Changing a minibinder against an anti-sigma factor antagonist

The target, an anti-sigma factor antagonist from Streptosporangiaceae, or possibly one domain of it: MPSLQVLTDRHDPYVVITVLGDVDATTIGVLQEQVEIAQRISSHLLFDLAGMTFMDSAGIRVLLDAYHHARANQGTVAVCSPRPSPRKVMELVGLTGYIPVHASLTEALTS

The starting binder and first template: SAREEYLEAMLALAQIAIRLGREKGISRYEVLRKLEEFSKELSPGTPEEEIEKIAERLVKALQ

Computed backbone of the complex, before any changes:
């Protein structure tokens, strides 16, 4: 059974990508597949990270690639609700200078 | 734990590579895009001296 579940849902103008579990080299394919599906639906992606329990360099790469893709297509990438450890990872590597981080899904959808 | 030790090594690699890249005019973005590839050489508890060598190779690959 996979240790990662990724769900996509429309909240115009965004597609919300909900991440549940660990993002690492063994699970990254599940996330990447759903990001590609979301990218065919909208150029505006919002990652809901409230259920993401772990993220390493594999997750950083997917988020950066999504950011690059969105900018090339006049879109945006944002994340919401990262738990303390993934949030610290994003801050320390400087990802937060490229990708806005919102405290909650509601805040992200209303900003 | 081993997973947390790996994460700490990955963060150290990223920070060192970002600093080295900045000295060579290489953007943080380019460094971060290479991070996954070079992170594969890490294991839990990788000594900092080894992390520095990996960071040097990462930046050299971008030159």
């Amino acid at each position: 059974m996979p240790s990662l579940q990724v769900l996509t849902d429309r909240h115009d103008p965004y597609v919300v990508i909900t991440v549940l579990g660990d993002v690492d080299a063994t699970t990254i394919g599940v996330l990447q597949e759903q990001v590609e599906i979301a990218q065919r639906i909208s150029s505006h992606l919002l990652f809901d990270l409230a259920g993401m329990t772990f993220m390493d360099s594999a997750g950083i790469r997917v988020l950066l690639d999504a950011y690059h893709h969105a900018r090339a297509n006049q879109g945006t990438v944002a994340v919401c609700s990262p738990r303390p450890s993934p949030r610290k990872v994003m801050e320390l590597v400087g990802l937060t200078g490229y990708i806005p981080v919102h405290a909650s899904l509601t805040e992200a959808l209303t900003s | 734990s081993a997973r947390e030790e790996y994460l700490e090594a990955m963060l150290a690699l990223a920070q060192i590579a970002i600093r080295l890249g900045r000295e060579k005019g290489i953007s943080r973005y380019e460094v971060l895009r290479k991070l996954e590839e070079f992170s594969k050489e890490l294991s839990p508890g990788t000594p900092e001296e080894e992390i520095e060598k990996i960071a040097e190779r990462l930046v050299k690959a971008l030159q």

All structures and binding outcomes here are predictions from modeled interfaces, not measurements.

1. Problem: With L to M at position 11 and L to F at position 32, is predicted binding stronger or weaker? Solution: Much weaker. In the template, L11 on the binder's first helix touches target V89 and L92, while L32 on its second helix touches target L64 and V93. The mutant has no reliable pose. These nonpolar sites may be particular about shape, but either change could be responsible.

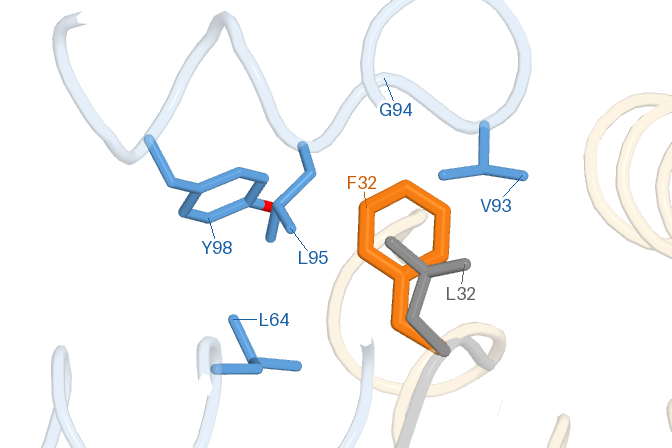
L to F at position 32 near target L64 and V93, with the old side chain gray, the new one orange and target residues blue. Here and below, any dashes link polar atoms that lie close in one sampled model; the discussion ignores those that don't recur across predictions.

2. Problem: Following L to P at position 32, how does the binder compare with the template? Solution: It is predicted to bind far worse. The model cannot place it with confidence. Proline probably distorts the second helix, and it lacks leucine's reach toward target L64 and V93.

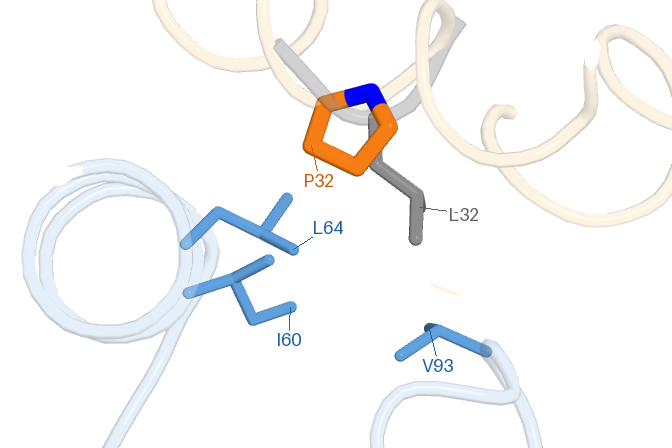
L to P at position 32, overlaid on the template's pose, with target I60, L64 and V93.

3. Problem: What would you expect from L to Y at position 35 with E to P at position 36? Solution: Expect much weaker binding. Both original residues touch target S57, and binder E36 also contacts target A58 and forms a salt bridge with R61. No dependable pose emerges. Proline within a helix is a plausible cause, though the bulky tyrosine may contribute.

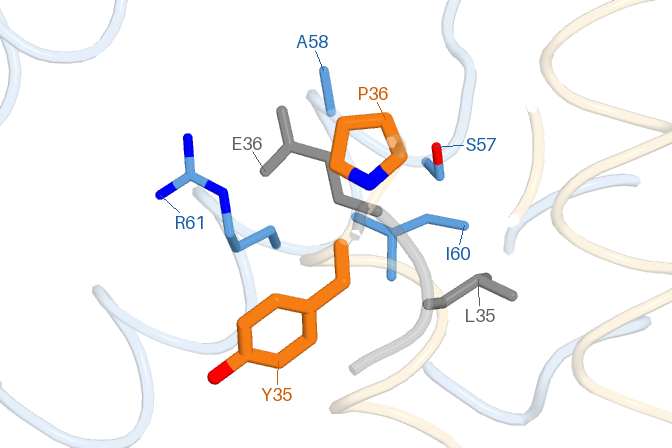
L to Y at position 35 and E to P at position 36, overlaid on the template's pose, with target S57, A58, I60 and R61.

4. Problem: Pick the word for predicted binding after R to M at position 3 and E to T at position 36: stronger or weaker? Solution: Weaker, by a wide margin. Binder R3, on the first helix, pairs with target D22 and rests against F54. Neither new residue can form its predecessor's salt bridge, and threonine suits helices poorly. The pose is uncertain, and the two effects cannot be separated.

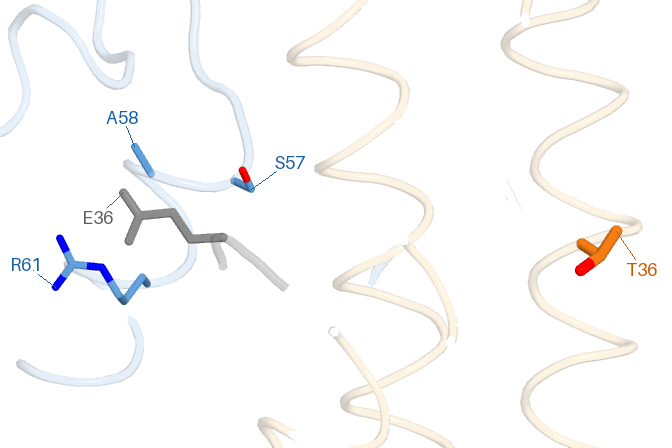
E to T at position 36, overlaid on the template's pose, with target S57, A58 and R61.

5. Problem: How does M to Y at position 10 compare with the template? Solution: Modeled binding is far worse. The flexible M10, on the binder's first helix, fits against target D56, S57 and I60. The mutant finds no convincing pose, perhaps because a rigid ring is too large here.

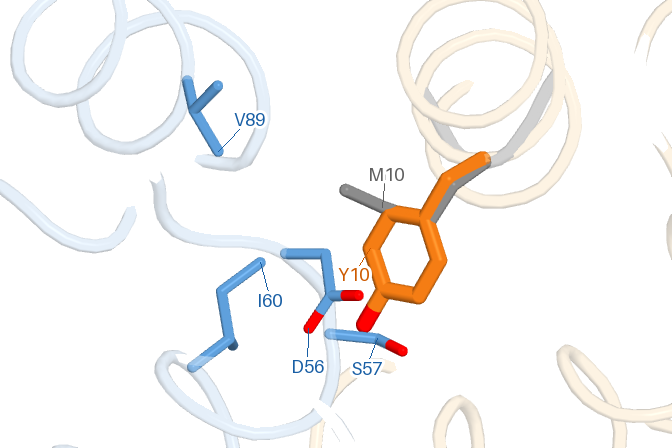
M to Y at position 10, overlaid on the template's pose, with target D56, S57, I60 and V89.

6. Problem: What would you expect from E to S at position 36? Solution: Expect stronger binding, probably. Binder S36 keeps the contact with target S57 but gives up A58 and the R61 salt bridge, and binder Y29 loses its hydrogen bond to target H68. These losses do not explain the gain, though a small side chain may let the helix sit more comfortably. This mutant becomes the template.

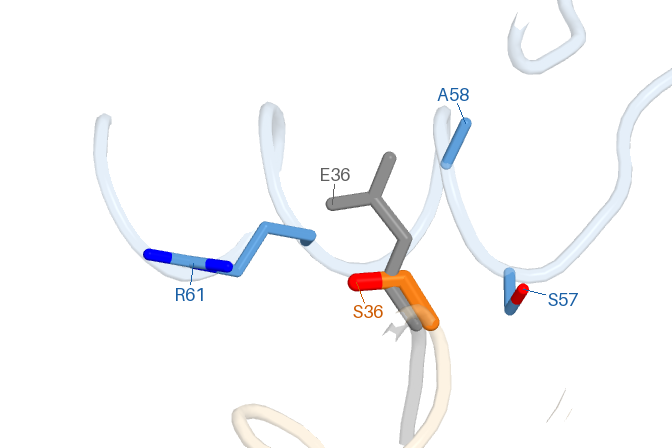
E to S at position 36, with target S57, A58 and R61.

7. Problem: On this template, does M to Y at position 10 make predicted binding stronger or weaker? Solution: Much weaker. Again no trustworthy pose replaces methionine's fit against target D56, S57 and I60. Shrinking binder residue 36 apparently makes no room for the ring.

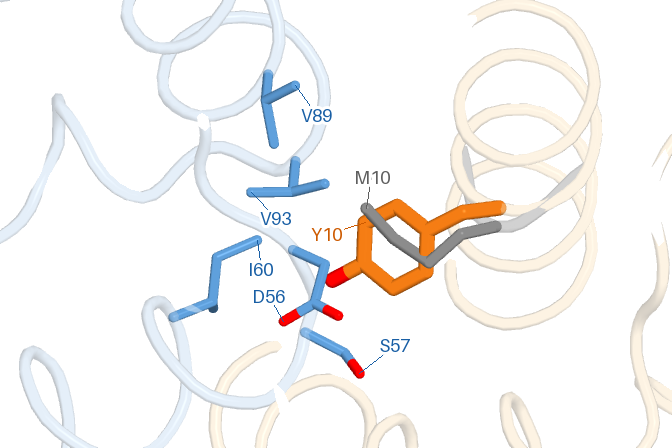
M to Y at position 10, with target D56, S57, I60, V89 and V93.

8. Problem: Following R to E at position 33, how does the binder compare? Solution: It is predicted to bind far worse. Binder R33, on the second helix, now only grazes target R61, L64 and D65, although it forms a salt bridge with D65 in the starting design. The mutant's placement is unresolved. Glutamate may repel D65, so charge could matter even where contact is light.

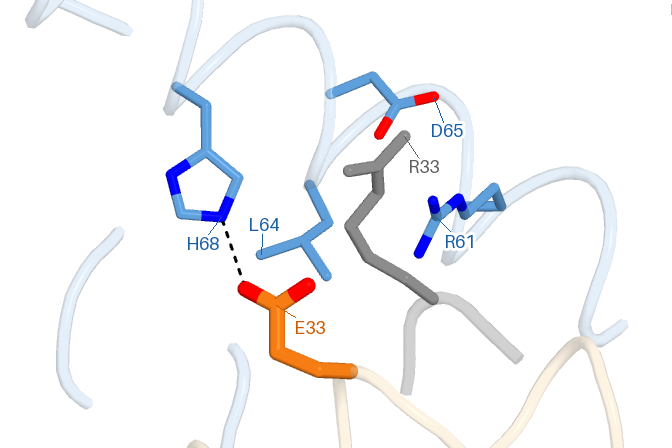
R to E at position 33, with target R61, L64, D65 and H68.

9. Problem: What would you expect from M to E at position 10? Solution: Expect stronger binding. Binder E10 gives up methionine's packing against target D56 and I60, but hydrogen-bonds to both the side chain and backbone of S57. These bonds plausibly outweigh the like charge of nearby D56. Elsewhere, binder Y29 regains its bond to target H68 and binder R33 settles against L64, while binder L11 leaves L92. The change is carried forward.

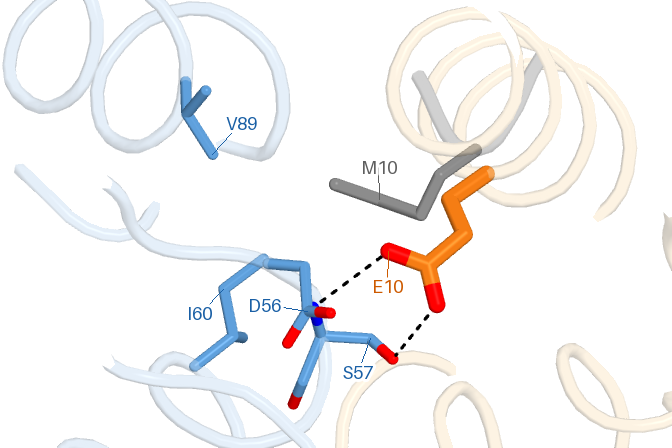
M to E at position 10, with target D56, S57, I60 and V89.

10. Problem: With A to E at position 2 and R to H at position 28, is predicted binding stronger or weaker? Solution: Stronger. Binder residue 2 makes no lasting target contact in either form. H28, on the binder's second helix, keeps arginine's hydrogen bond to the target's V93 backbone and its contact with G94, and adds packing and a hydrogen bond with Y98. Binder I18 gains target V93, while binder S39 loses its bond to S57. Histidine is the likelier contributor, but it is not tested alone. Both changes join the template.

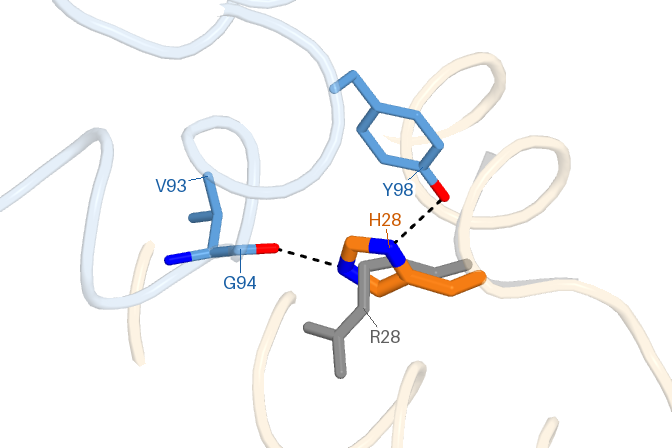
R to H at position 28, with target V93, G94 and Y98.

11. Problem: How does H to N at position 28 compare with the template? Solution: Computed binding is far worse. Binder N28 only brushes target Y98 and loses the hydrogen bonds and the G94 contact, although binder S39 regains its bond to S57. Asparagine seems too short to span a site that both arginine and histidine reach.

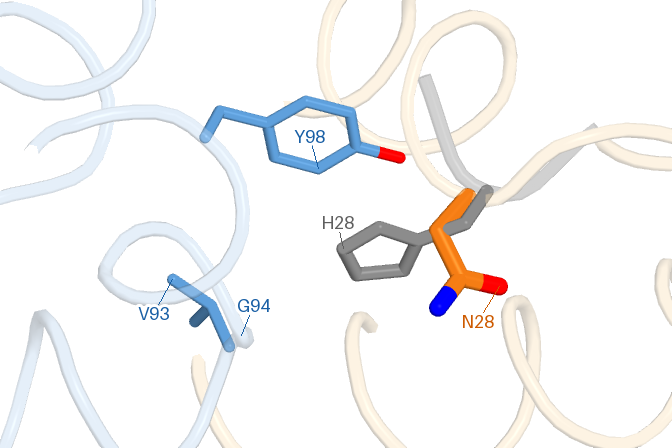
H to N at position 28, with target V93, G94 and Y98.

12. Problem: What would you expect from Q to R at position 15? Solution: Expect roughly unchanged binding. Q15, on the binder's first helix, hardly meets target L92, and arginine finds no steady partner, so little seems to be at stake. Binder S39 regains its bond to target S57, while binder I18 leaves V93. The template stays.

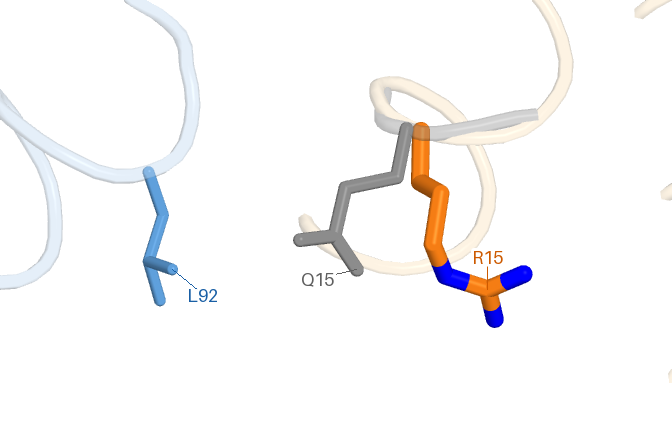
Q to R at position 15, with target L92.

13. Problem: Is predicted binding stronger or weaker with L to Q at position 7? Solution: Neither; about equal. L7, on the binder's first helix, lies against target F54, D56 and V89. Glutamine keeps F54 and V89 and trades the D56 contact for a hydrogen bond to the M55 backbone, apparently an even exchange. Binder L11, L32 and S39 gain contacts with target L92, L64 and S57, respectively, without a net benefit. The change is not kept.

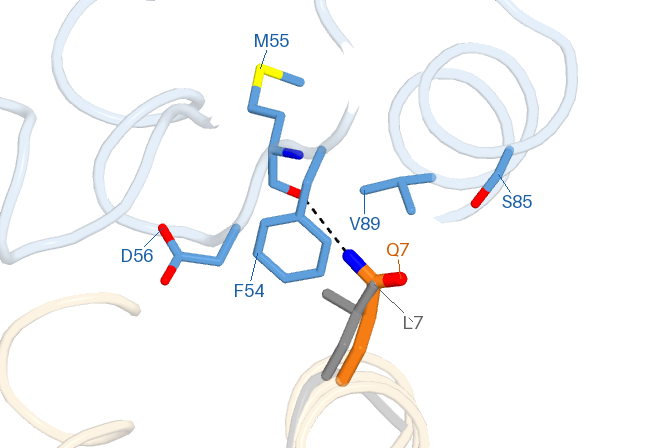
L to Q at position 7, with target F54, M55, D56, S85 and V89.

14. Problem: Following L to I at position 7 and I to V at position 26, how does the binder compare? Solution: It is predicted to bind better. Binder I7 keeps target F54 and D56 but leaves V89, and position 26, in a binder loop, has no regular target contact before or after. Binder L35 draws away from target S57, while binder L11, L32 and S39 make the same gains as in the previous mutant. Since those gains bring no benefit there, the contacts leave this result unexplained. Both changes are carried forward, with neither singled out.

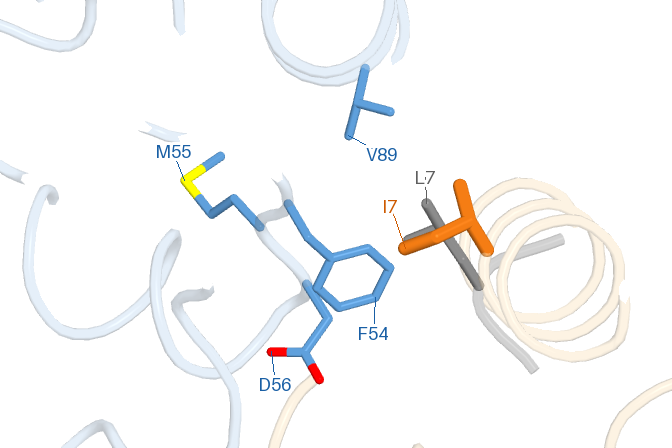
L to I at position 7, with target F54, M55, D56 and V89.

15. Problem: What would you expect from E to L at position 10 with L to I at position 11? Solution: Expect about the same binding. Binder L10 touches target D56 and S57, shedding both the charge conflict and the hydrogen bonds. Binder I11 keeps target V89 and L92 and adds K88. Binder I7 shifts from target D56 to V89, binder A14 meets V93, and binder Q15 bonds to the L92 backbone. Added packing may offset the lost polar contacts. The template stays.

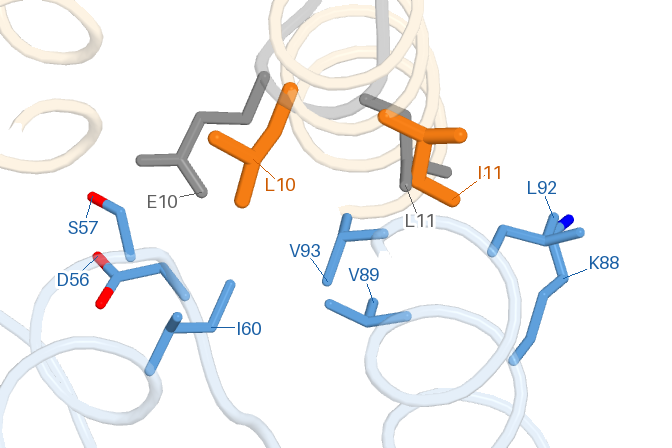
E to L at position 10 and L to I at position 11, with target D56, S57, I60, K88, V89, L92 and V93.

16. Problem: With L to M at position 32 and L to F at position 35, is predicted binding stronger or weaker? Solution: Much weaker. Binder L32 nestles against target L64 and V93, while binder L35 only skims S57. The mutant has no credible pose. Methionine may fit less snugly, or phenylalanine may crowd the helix.

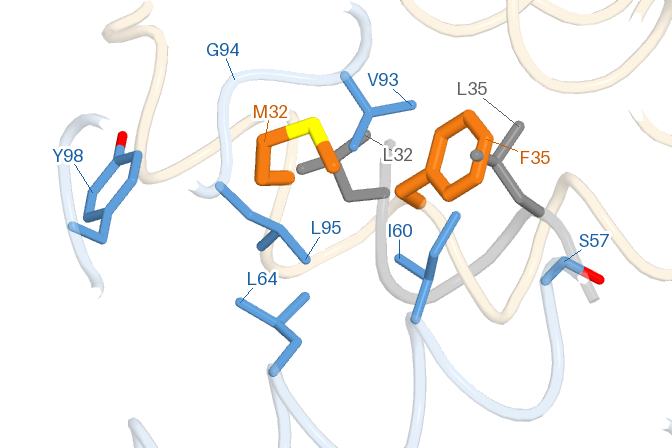
L to M at position 32 and L to F at position 35, with target S57, I60, L64, V93, G94, L95 and Y98.

17. Problem: How does I to L at position 18 with L to I at position 35 compare with the template? Solution: Modeled binding is far worse. L18, on the binder's first helix, still touches target V93, and binder I35 now rests on S57, but binder L11 loses V89. These modest shifts hardly explain so large a drop. Altered branching may disturb how the binder's helices pack together.

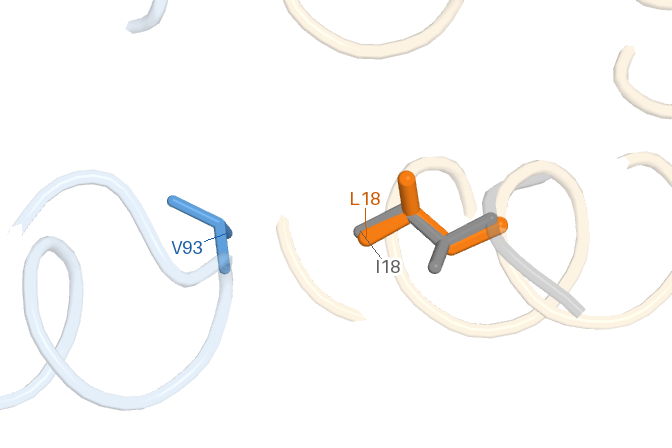
I to L at position 18, with target V93.

The best design is mutant 14, predicted to bind far better than the starting binder: SEREEYIEAELALAQIAIRLGREKGVSHYEVLRKLSEFSKELSPGTPEEEIEKIAERLVKALQ

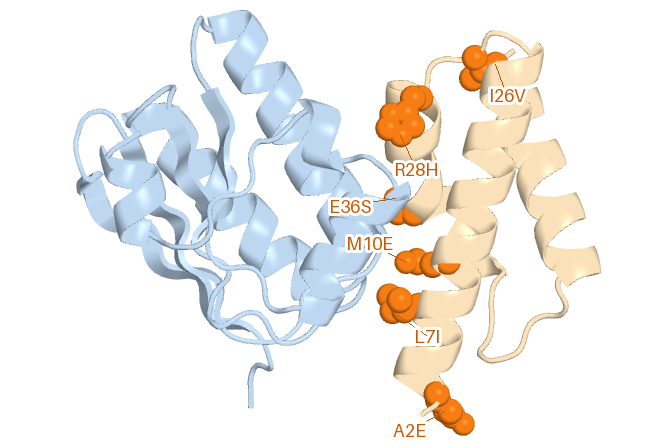
The final complex, with the target pale blue, the binder pale orange and side chains that differ from the start as orange spheres.

The predictions favor nonpolar packing against target V89, L92, V93 and L64, supplied by binder L11, I18, Y29 and L32. Beside this patch, they favor histidine at binder position 28, reaching the target's V93 backbone and Y98. Binder I7 covers target F54, although glutamine is also tolerated at position 7.

Around target S57, the predictions favor hydrogen-bonding partners at binder positions 10 and 39, here glutamate and serine, with a small serine at 36 that also bonds to target R61 in the final model. Leucine at 10 does comparably when paired with isoleucine at 11. Binder R3 and R33 supply positive charge opposite target D22 and D65.

The predictions disfavor tyrosine at binder position 10, asparagine at 28, proline at 32 and glutamate at 33. Every mutant that replaces binder L32 or L35 is predicted to bind far worse, so both leucines are best kept, though L35 is only ever changed alongside another residue.